# Mutations in a minibinder against an endonuclease

The target is an endonuclease protein from the Rhizobium/Agrobacterium group, or possibly one domain of it: MTGFVYMMSDKPRGVIYTGVTSDLHGRIWEHRNEIHKGFTQKYRAKNLVWFENHPNIVLAIQREKSLKRYMREWKIKLIEELNPTWIDLYERIDEIENVYRPHPNTREWNDYN

The starting binder has 93 residues: SKEEERIRKRLFDRLVNTAKDLEEVIERMTEYYNNGEEIPEEMIKYFRRLVKRFKKLIEILKKSPEYLEIKKHFDEVLKKIKYAEEEVLAKYN

The two are predicted to dock like this:
Amino acid sequence: MTGFVYMMSDKPRGVIYTGVTSDLHGRIWEHRNEIHKGFTQKYRAKNLVWFENHPNIVLAIQREKSLKRYMREWKIKLIEELNPTWIDLYERIDEIENVYRPHPNTREWNDYN
Amino acid sequence: SKEEERIRKRLFDRLVNTAKDLEEVIERMTEYYNNGEEIPEEMIKYFRRLVKRFKKLIEILKKSPEYLEIKKHFDEVLKKIKYAEEEVLAKYN
């Protein structure tokens, strides 16, 4: 089952929310429509600014846990490599492929290959 | 059948999302707890609704290939729920 790691934001270099899902379209729709309004301050980041394709959800979960430890500047670097202007990618999910490729000679590379 | 597979995958997607939402609300409640602050009543109600949903989805999906593939992840979330109920929410029981 395919997995996605994604980042949401409210403006260029704004807040960054990191998440993981097996259904990117459905999950981003929830974010955009404030489904969990009692605690919606985290959902004020309504723009999908970055996502990464993974061959299965297990690998995506592992990657998301790693990304939560990244310094803010490293998350910004990932975003700007894919999306320099921080536009909302929601309508372009099917047009974009950003496959995670771990470094060769790592155990993680073998899991992906 | 194709329809049964579509329903199972939709429910699995909800399970994955519910797990993420649980981790986040537990983190938020734990921040209040560690700061010596009162946890908002609506946050506790939300947590309990998510726990009910999570456990119901697990019961439906526990024999499915999708669930079994990442069962360890869901077991970790169940442990966080137990910690939240027994430690973070102890004075609210």
């Amino acid at each position: 089952m395919t997995g996605f790691v994604y980042m949401m934001s409210d403006k260029p270099r704004g807040v960054i929310y990191t998440g993981v899902t097996s259904d990117l379209h459905g999950r981003i729709w929830e974010h955009r429509n404030e489904i969990h309004k009692g605690f919606t301050q985290k959902y004020r980041a309504k723009n999908l600014v970055w996502f990464e394709n993974h061959p299965n959800i297990v690998l995506a979960i592992q990657r998301e846990k790693s990304l939560k430890r990244y310094m803010r500047e490293w998350k910004i670097k990932l975003i700007e490599e894919l999306n320099p202007t921080w536009i909302d990618l929601y309508e372009r999910i099917d047009e974009i492929e950003n496959v995670y490729r771990p470094h060769p000679n790592t155990r993680e590379w073998n899991d992906y290959n | 059948s194709k329809e049964e597979e579509r329903i199972r995958k939709r429910l699995f997607d909800r399970l994955v999302n519910t797990a993420k939402d649980l981790e986040e609300v537990i983190e938020r409640m734990t921040e209040y707890y560690n700061n010596g602050e009162e946890i908002p009543e609506e946050m506790i109600k939300y947590f309990r609704r998510l726990v009910k949903r999570f456990k119901k989805l697990i019961e439906i999906l526990k024999k499915s290939p999708e669930y079994l593939e990442i069962k360890k992840h869901f077991d970790e979330v169940l442990k966080k729920i137990k910690y939240a109920e027994e430690e973070v929410l102890a004075k609210y029981n």

The site has a hydrophobic patch formed by target I57, V58 and I61, met mainly by binder helix 3. Binder helix 1 crosses a more polar surface that includes target Y17, T21, S22 and R27, while helix 2 rests against a loop carrying target F39.

All structures and binding outcomes here are computed, not measured. Each design adds one mutation to the reference, the best binder so far, which is initially the starting sequence.

## I70W

Binder I70, in helix 3, packs against target I57 and V58. Does I70W make the predicted association less stable?

Yes, far less stable. The complex cannot be modelled with confidence, so the new contacts are unknown. Tryptophan is probably too bulky for this space.

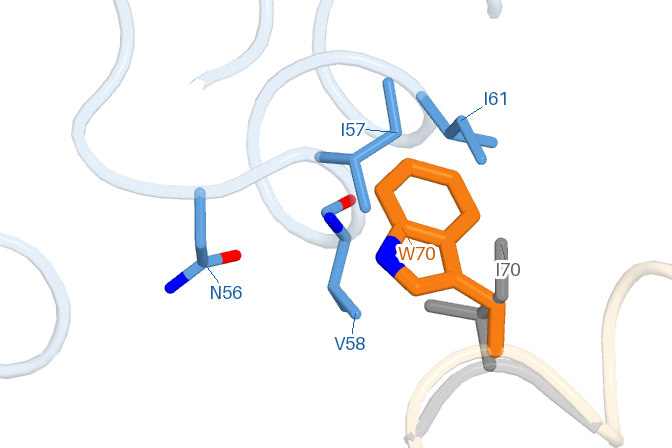
I70W laid onto the reference pose near target N56, I57, V58 and I61, with the old side chain gray, the new one orange and target residues blue. Here and below, any dashes link polar atoms that lie close in one sampled model; the description keeps to bonds found in a majority of the models.

## R28E

Binder R28, in helix 1, only grazes target K42. Does the R28E design lose or gain predicted affinity?

It gains, and becomes the reference. E28 now lies against target T40. Replacing a positive charge with a negative one near a target lysine may also help.

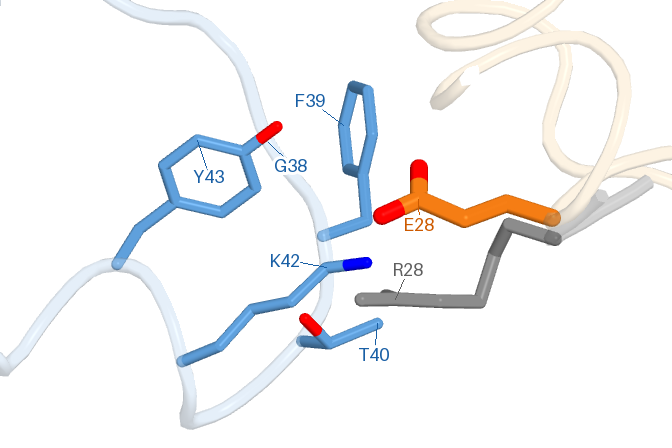
R28E beside target F39, T40, K42 and Y43.

## I70M

Binder I70 still sits against target I57 and V58. What is the predicted effect of I70M on binding?

Strongly negative. M70 touches target V58 and I61 but not I57, and binder E28 loses its contact with target T40. The longer side chain may push the binder out of position.

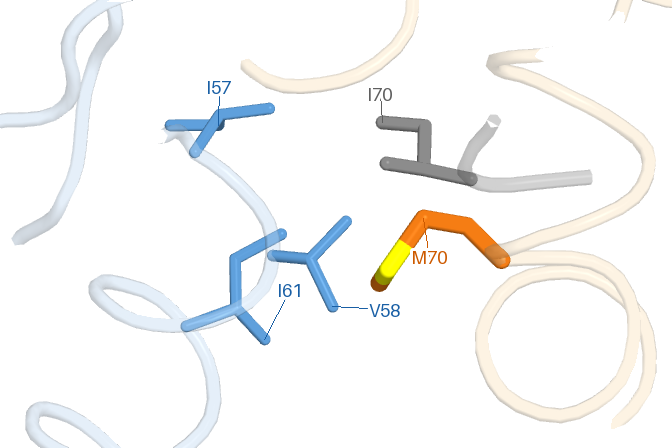
I70M with target I57, V58 and I61.

## I70A

Alanine trims the same isoleucine, which contacts target I57 and V58, to a methyl group. Following I70A, how does the binder compare with the reference?

It is predicted to bind better, so I70A joins R28E in the reference. A70 makes only faint contact with target V58. Direct contacts do not explain the gain, but a small residue may let helix 3 settle more comfortably.

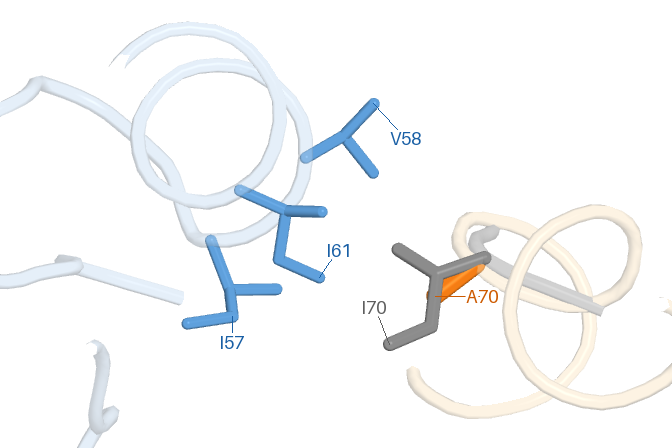
I70A with target I57, V58 and I61.

## E24M

Binder E24, in helix 1, lies against target Y17 and hydrogen-bonds to it. Does E24M leave affinity intact?

No, predicted affinity drops. M24 touches target Y17, K42 and Y43, while binder K20 and D21 gain contacts with target Y17 and H36, respectively. These additions apparently cannot repay the lost hydrogen bond to the tyrosine.

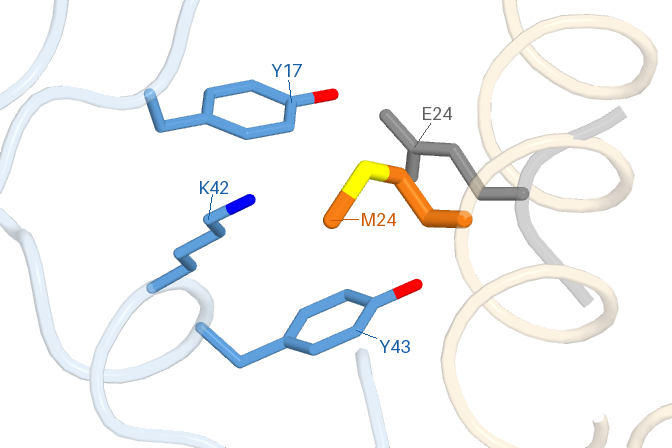
E24M among target Y17, K42 and Y43.

## H73L

Binder H73, in helix 3, rests on target I61. Is binding diminished in the H73L design?

Yes, predicted binding is diminished. L73 reaches target V58 as well as I61, but binder V16 loses contact with target T21. Leucine seems suited to a hydrophobic patch, yet accommodating it may shift helix 1.

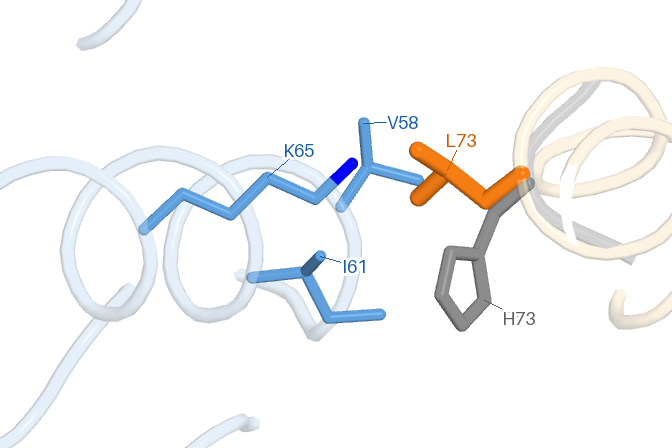
H73L near target V58, I61 and K65.

## D21L

Binder D21, in helix 1, forms salt bridges with target R27 and K37, despite the nearby negative charge of target E30. Does D21L destabilize the modelled complex?

Yes, severely. L21 finds no consistent partner, binder V16 leaves target T21 and I57, and binder D13 rearranges its contacts. The salt bridges probably anchor helix 1, outweighing any repulsion.

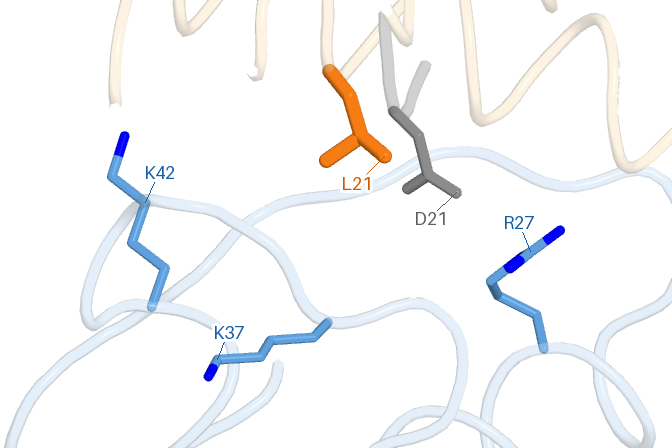
D21L near target R27, K37 and K42.

## D13N

Binder D13, in helix 1, hydrogen-bonds to target S22 and touches both it and the similarly charged target D23. Does D13N lose or gain predicted affinity?

Neither, and the reference stands. N13 keeps those contacts without the charge repulsion, though binder V16 loses contact with target T21. The repulsion may be mild, or its relief offset by that loss.

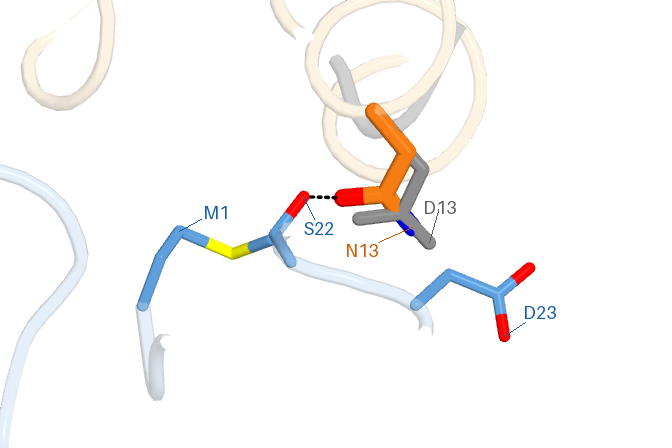
D13N beside target M1, S22 and D23.

## A70Y

Binder A70 just brushes target V58. What effect is A70Y predicted to have on binding?

A strongly negative one. As with tryptophan, no reliable placement of the binder emerges, again suggesting too little room for an aromatic ring.

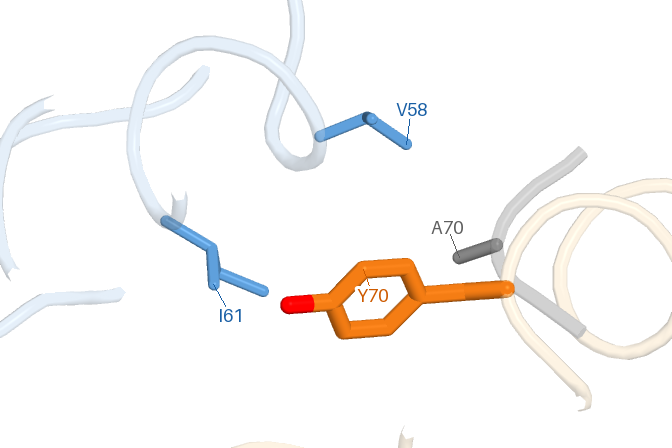
A70Y near target V58 and I61.

## Y46W

Binder Y46, in helix 2, leans on target F39. After Y46W, how does the binder compare with the reference?

It is predicted to bind comparably, and tyrosine stays. W46 contacts target K37 instead, apparently trading one packing partner for another of similar value.

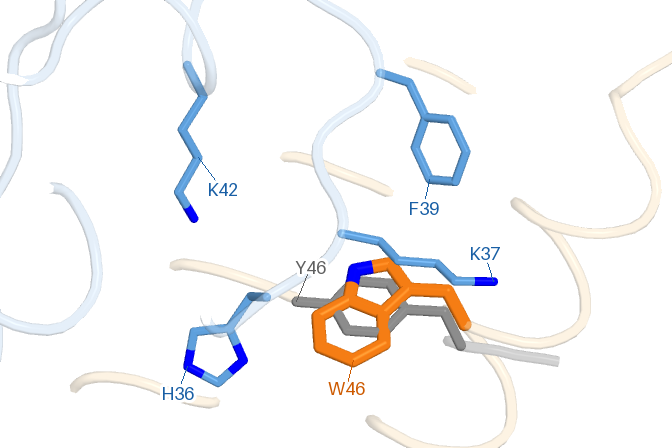
Y46W with target H36, K37, F39 and K42.

## E27R

Binder E27, in helix 1, makes marginal contact with target K68. Does affinity remain intact after E27R?

No, predicted affinity falls. R27 puts a positive charge close to that lysine, so repulsion is the likely cause. Charge can matter even where side chains hardly touch.

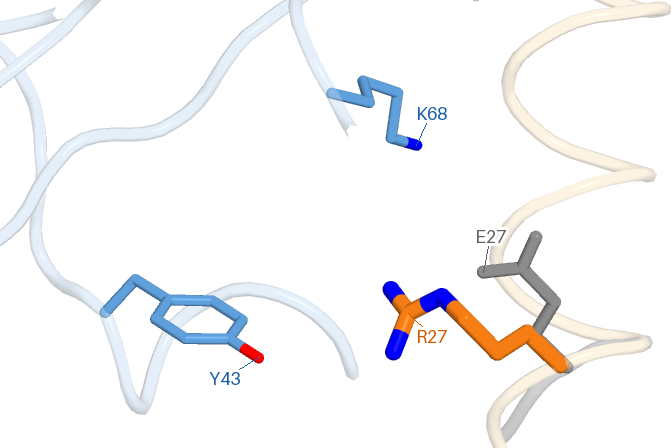
E27R near target Y43 and K68.

## M43Q

Binder M43, in helix 2, packs against target F39. Does M43Q diminish binding?

No, predicted binding is about the same, and the mutation is not kept. Q43 also meets the ring, suggesting that a polar side chain of similar length can supply this contact.

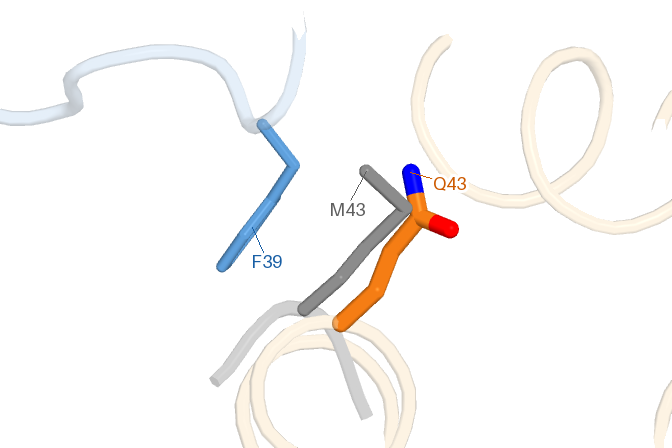
M43Q beside target F39.

## E42K

Binder E42, in helix 2, scarcely reaches target F39. Does E42K make the association less stable?

No, computed stability is about the same, and the reference is unchanged. Binder K42 has no lasting target contact, while binder Y46 gains a hydrogen bond to target H36. The reversal is probably tolerated because this position has no charged partner.

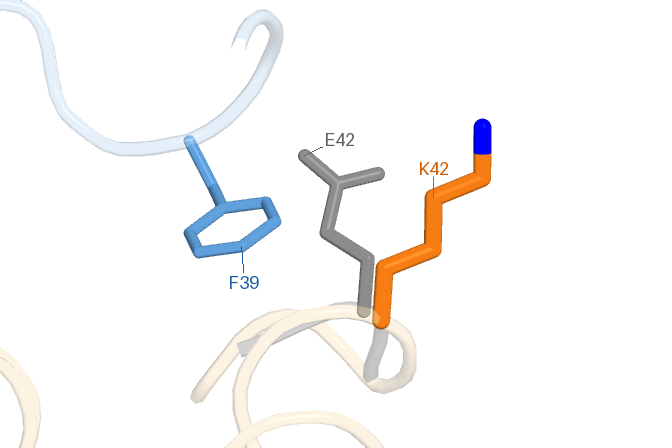
E42K near target F39.

## N17T

Binder N17, in helix 1, hydrogen-bonds to target T21 and lies against target R27. Does N17T bring a loss or a gain in affinity?

A predicted loss. T17 still touches the arginine but lacks the hydrogen bond, perhaps because threonine is too short. Binder D13 picks up hydrogen bonds, including one to target T21, while binder V16 loses contact with that residue.

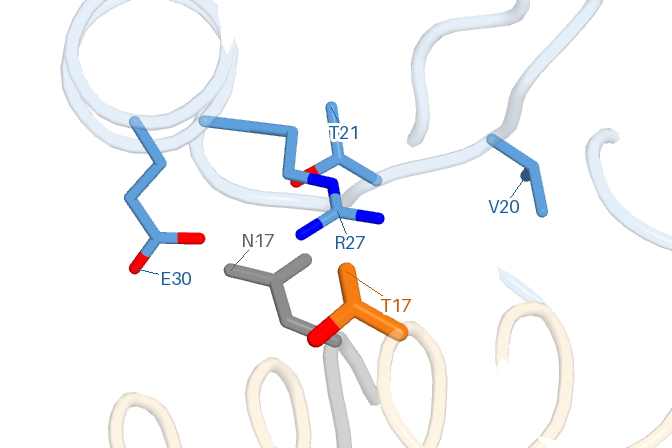
N17T among target V20, T21, R27 and E30.

## K9V

Binder K9, in helix 1, touches target M1. What is the predicted effect of K9V on binding?

Neutral. V9 keeps the contact, which suggests that it needs neither length nor charge. The reference retains lysine.

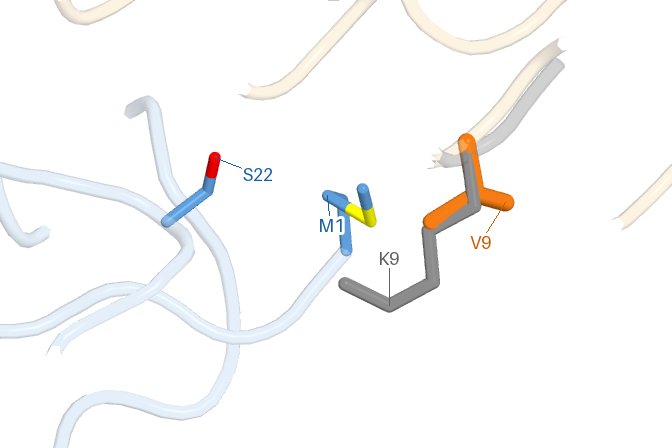
K9V near target M1 and S22.

## V16T

Binder V16, in helix 1, nestles against target T21 and I57. With V16T, how does the binder compare with the reference?

It is predicted to bind far worse. T16 keeps only the contact with target I57. Threonine has nearly valine's shape, so the likely cost is placing a hydroxyl where a methyl group suits the surroundings.

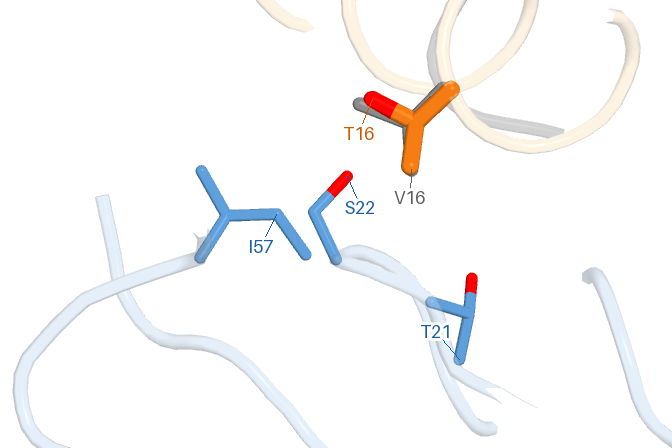
V16T with target T21, S22 and I57.

## E24D

Binder E24 holds target Y17 through packing and a hydrogen bond. Does E24D leave affinity as it was?

No, predicted affinity increases, and this design becomes the reference. D24 keeps both interactions, so the contacts alone do not explain the gain. The shorter side chain may give up less freedom when it binds.

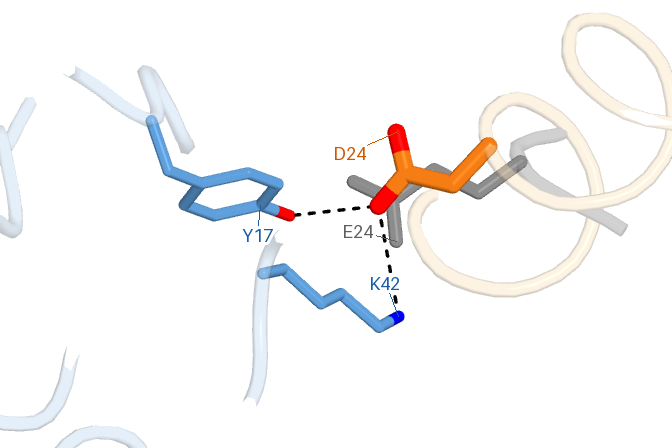
E24D beside target Y17 and K42.

## R28E+I70A+E24D

The best design carries R28E+I70A+E24D and is predicted to bind far better than the start, with a confidently modelled interface. Its sequence is: SKEEERIRKRLFDRLVNTAKDLEDVIEEMTEYYNNGEEIPEEMIKYFRRLVKRFKKLIEILKKSPEYLEAKKHFDEVLKKIKYAEEEVLAKYN

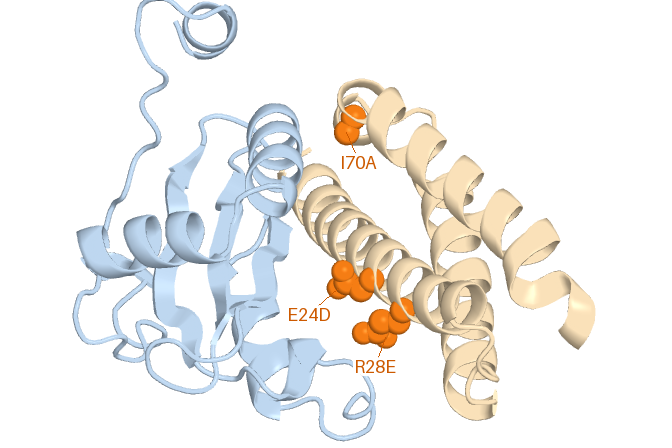
The whole complex, with the target pale blue, the binder pale orange and the side chains of R28E+I70A+E24D as orange spheres.

## What this target wants

The predictions favor a binder anchored by helix 1, with nonpolar V16 against target T21 and I57, N17 hydrogen-bonded to target T21, and D21 paired with target R27 and K37. At binder position 24, a short acid suits target Y17 best. Glutamate is preferred to arginine at binder positions 27 and 28, which in the final model form a salt bridge with target K68 and touch target T40, respectively.

On helix 3, the predictions favor alanine at position 70 and histidine over leucine at 73. Binder positions 9, 13, 42, 43 and 46 each tolerate the one substitution tried. Binder F12, K20, E69 and E76 also contact the target, but their importance is untested.

The models disfavor long or aromatic side chains at binder position 70, a hydroxyl at 16, a positive charge at 27, and hydrophobic replacements for the acids at 21 and 24. Added packing alone does not ensure better predicted binding, especially when it displaces a hydrogen bond or a contact elsewhere.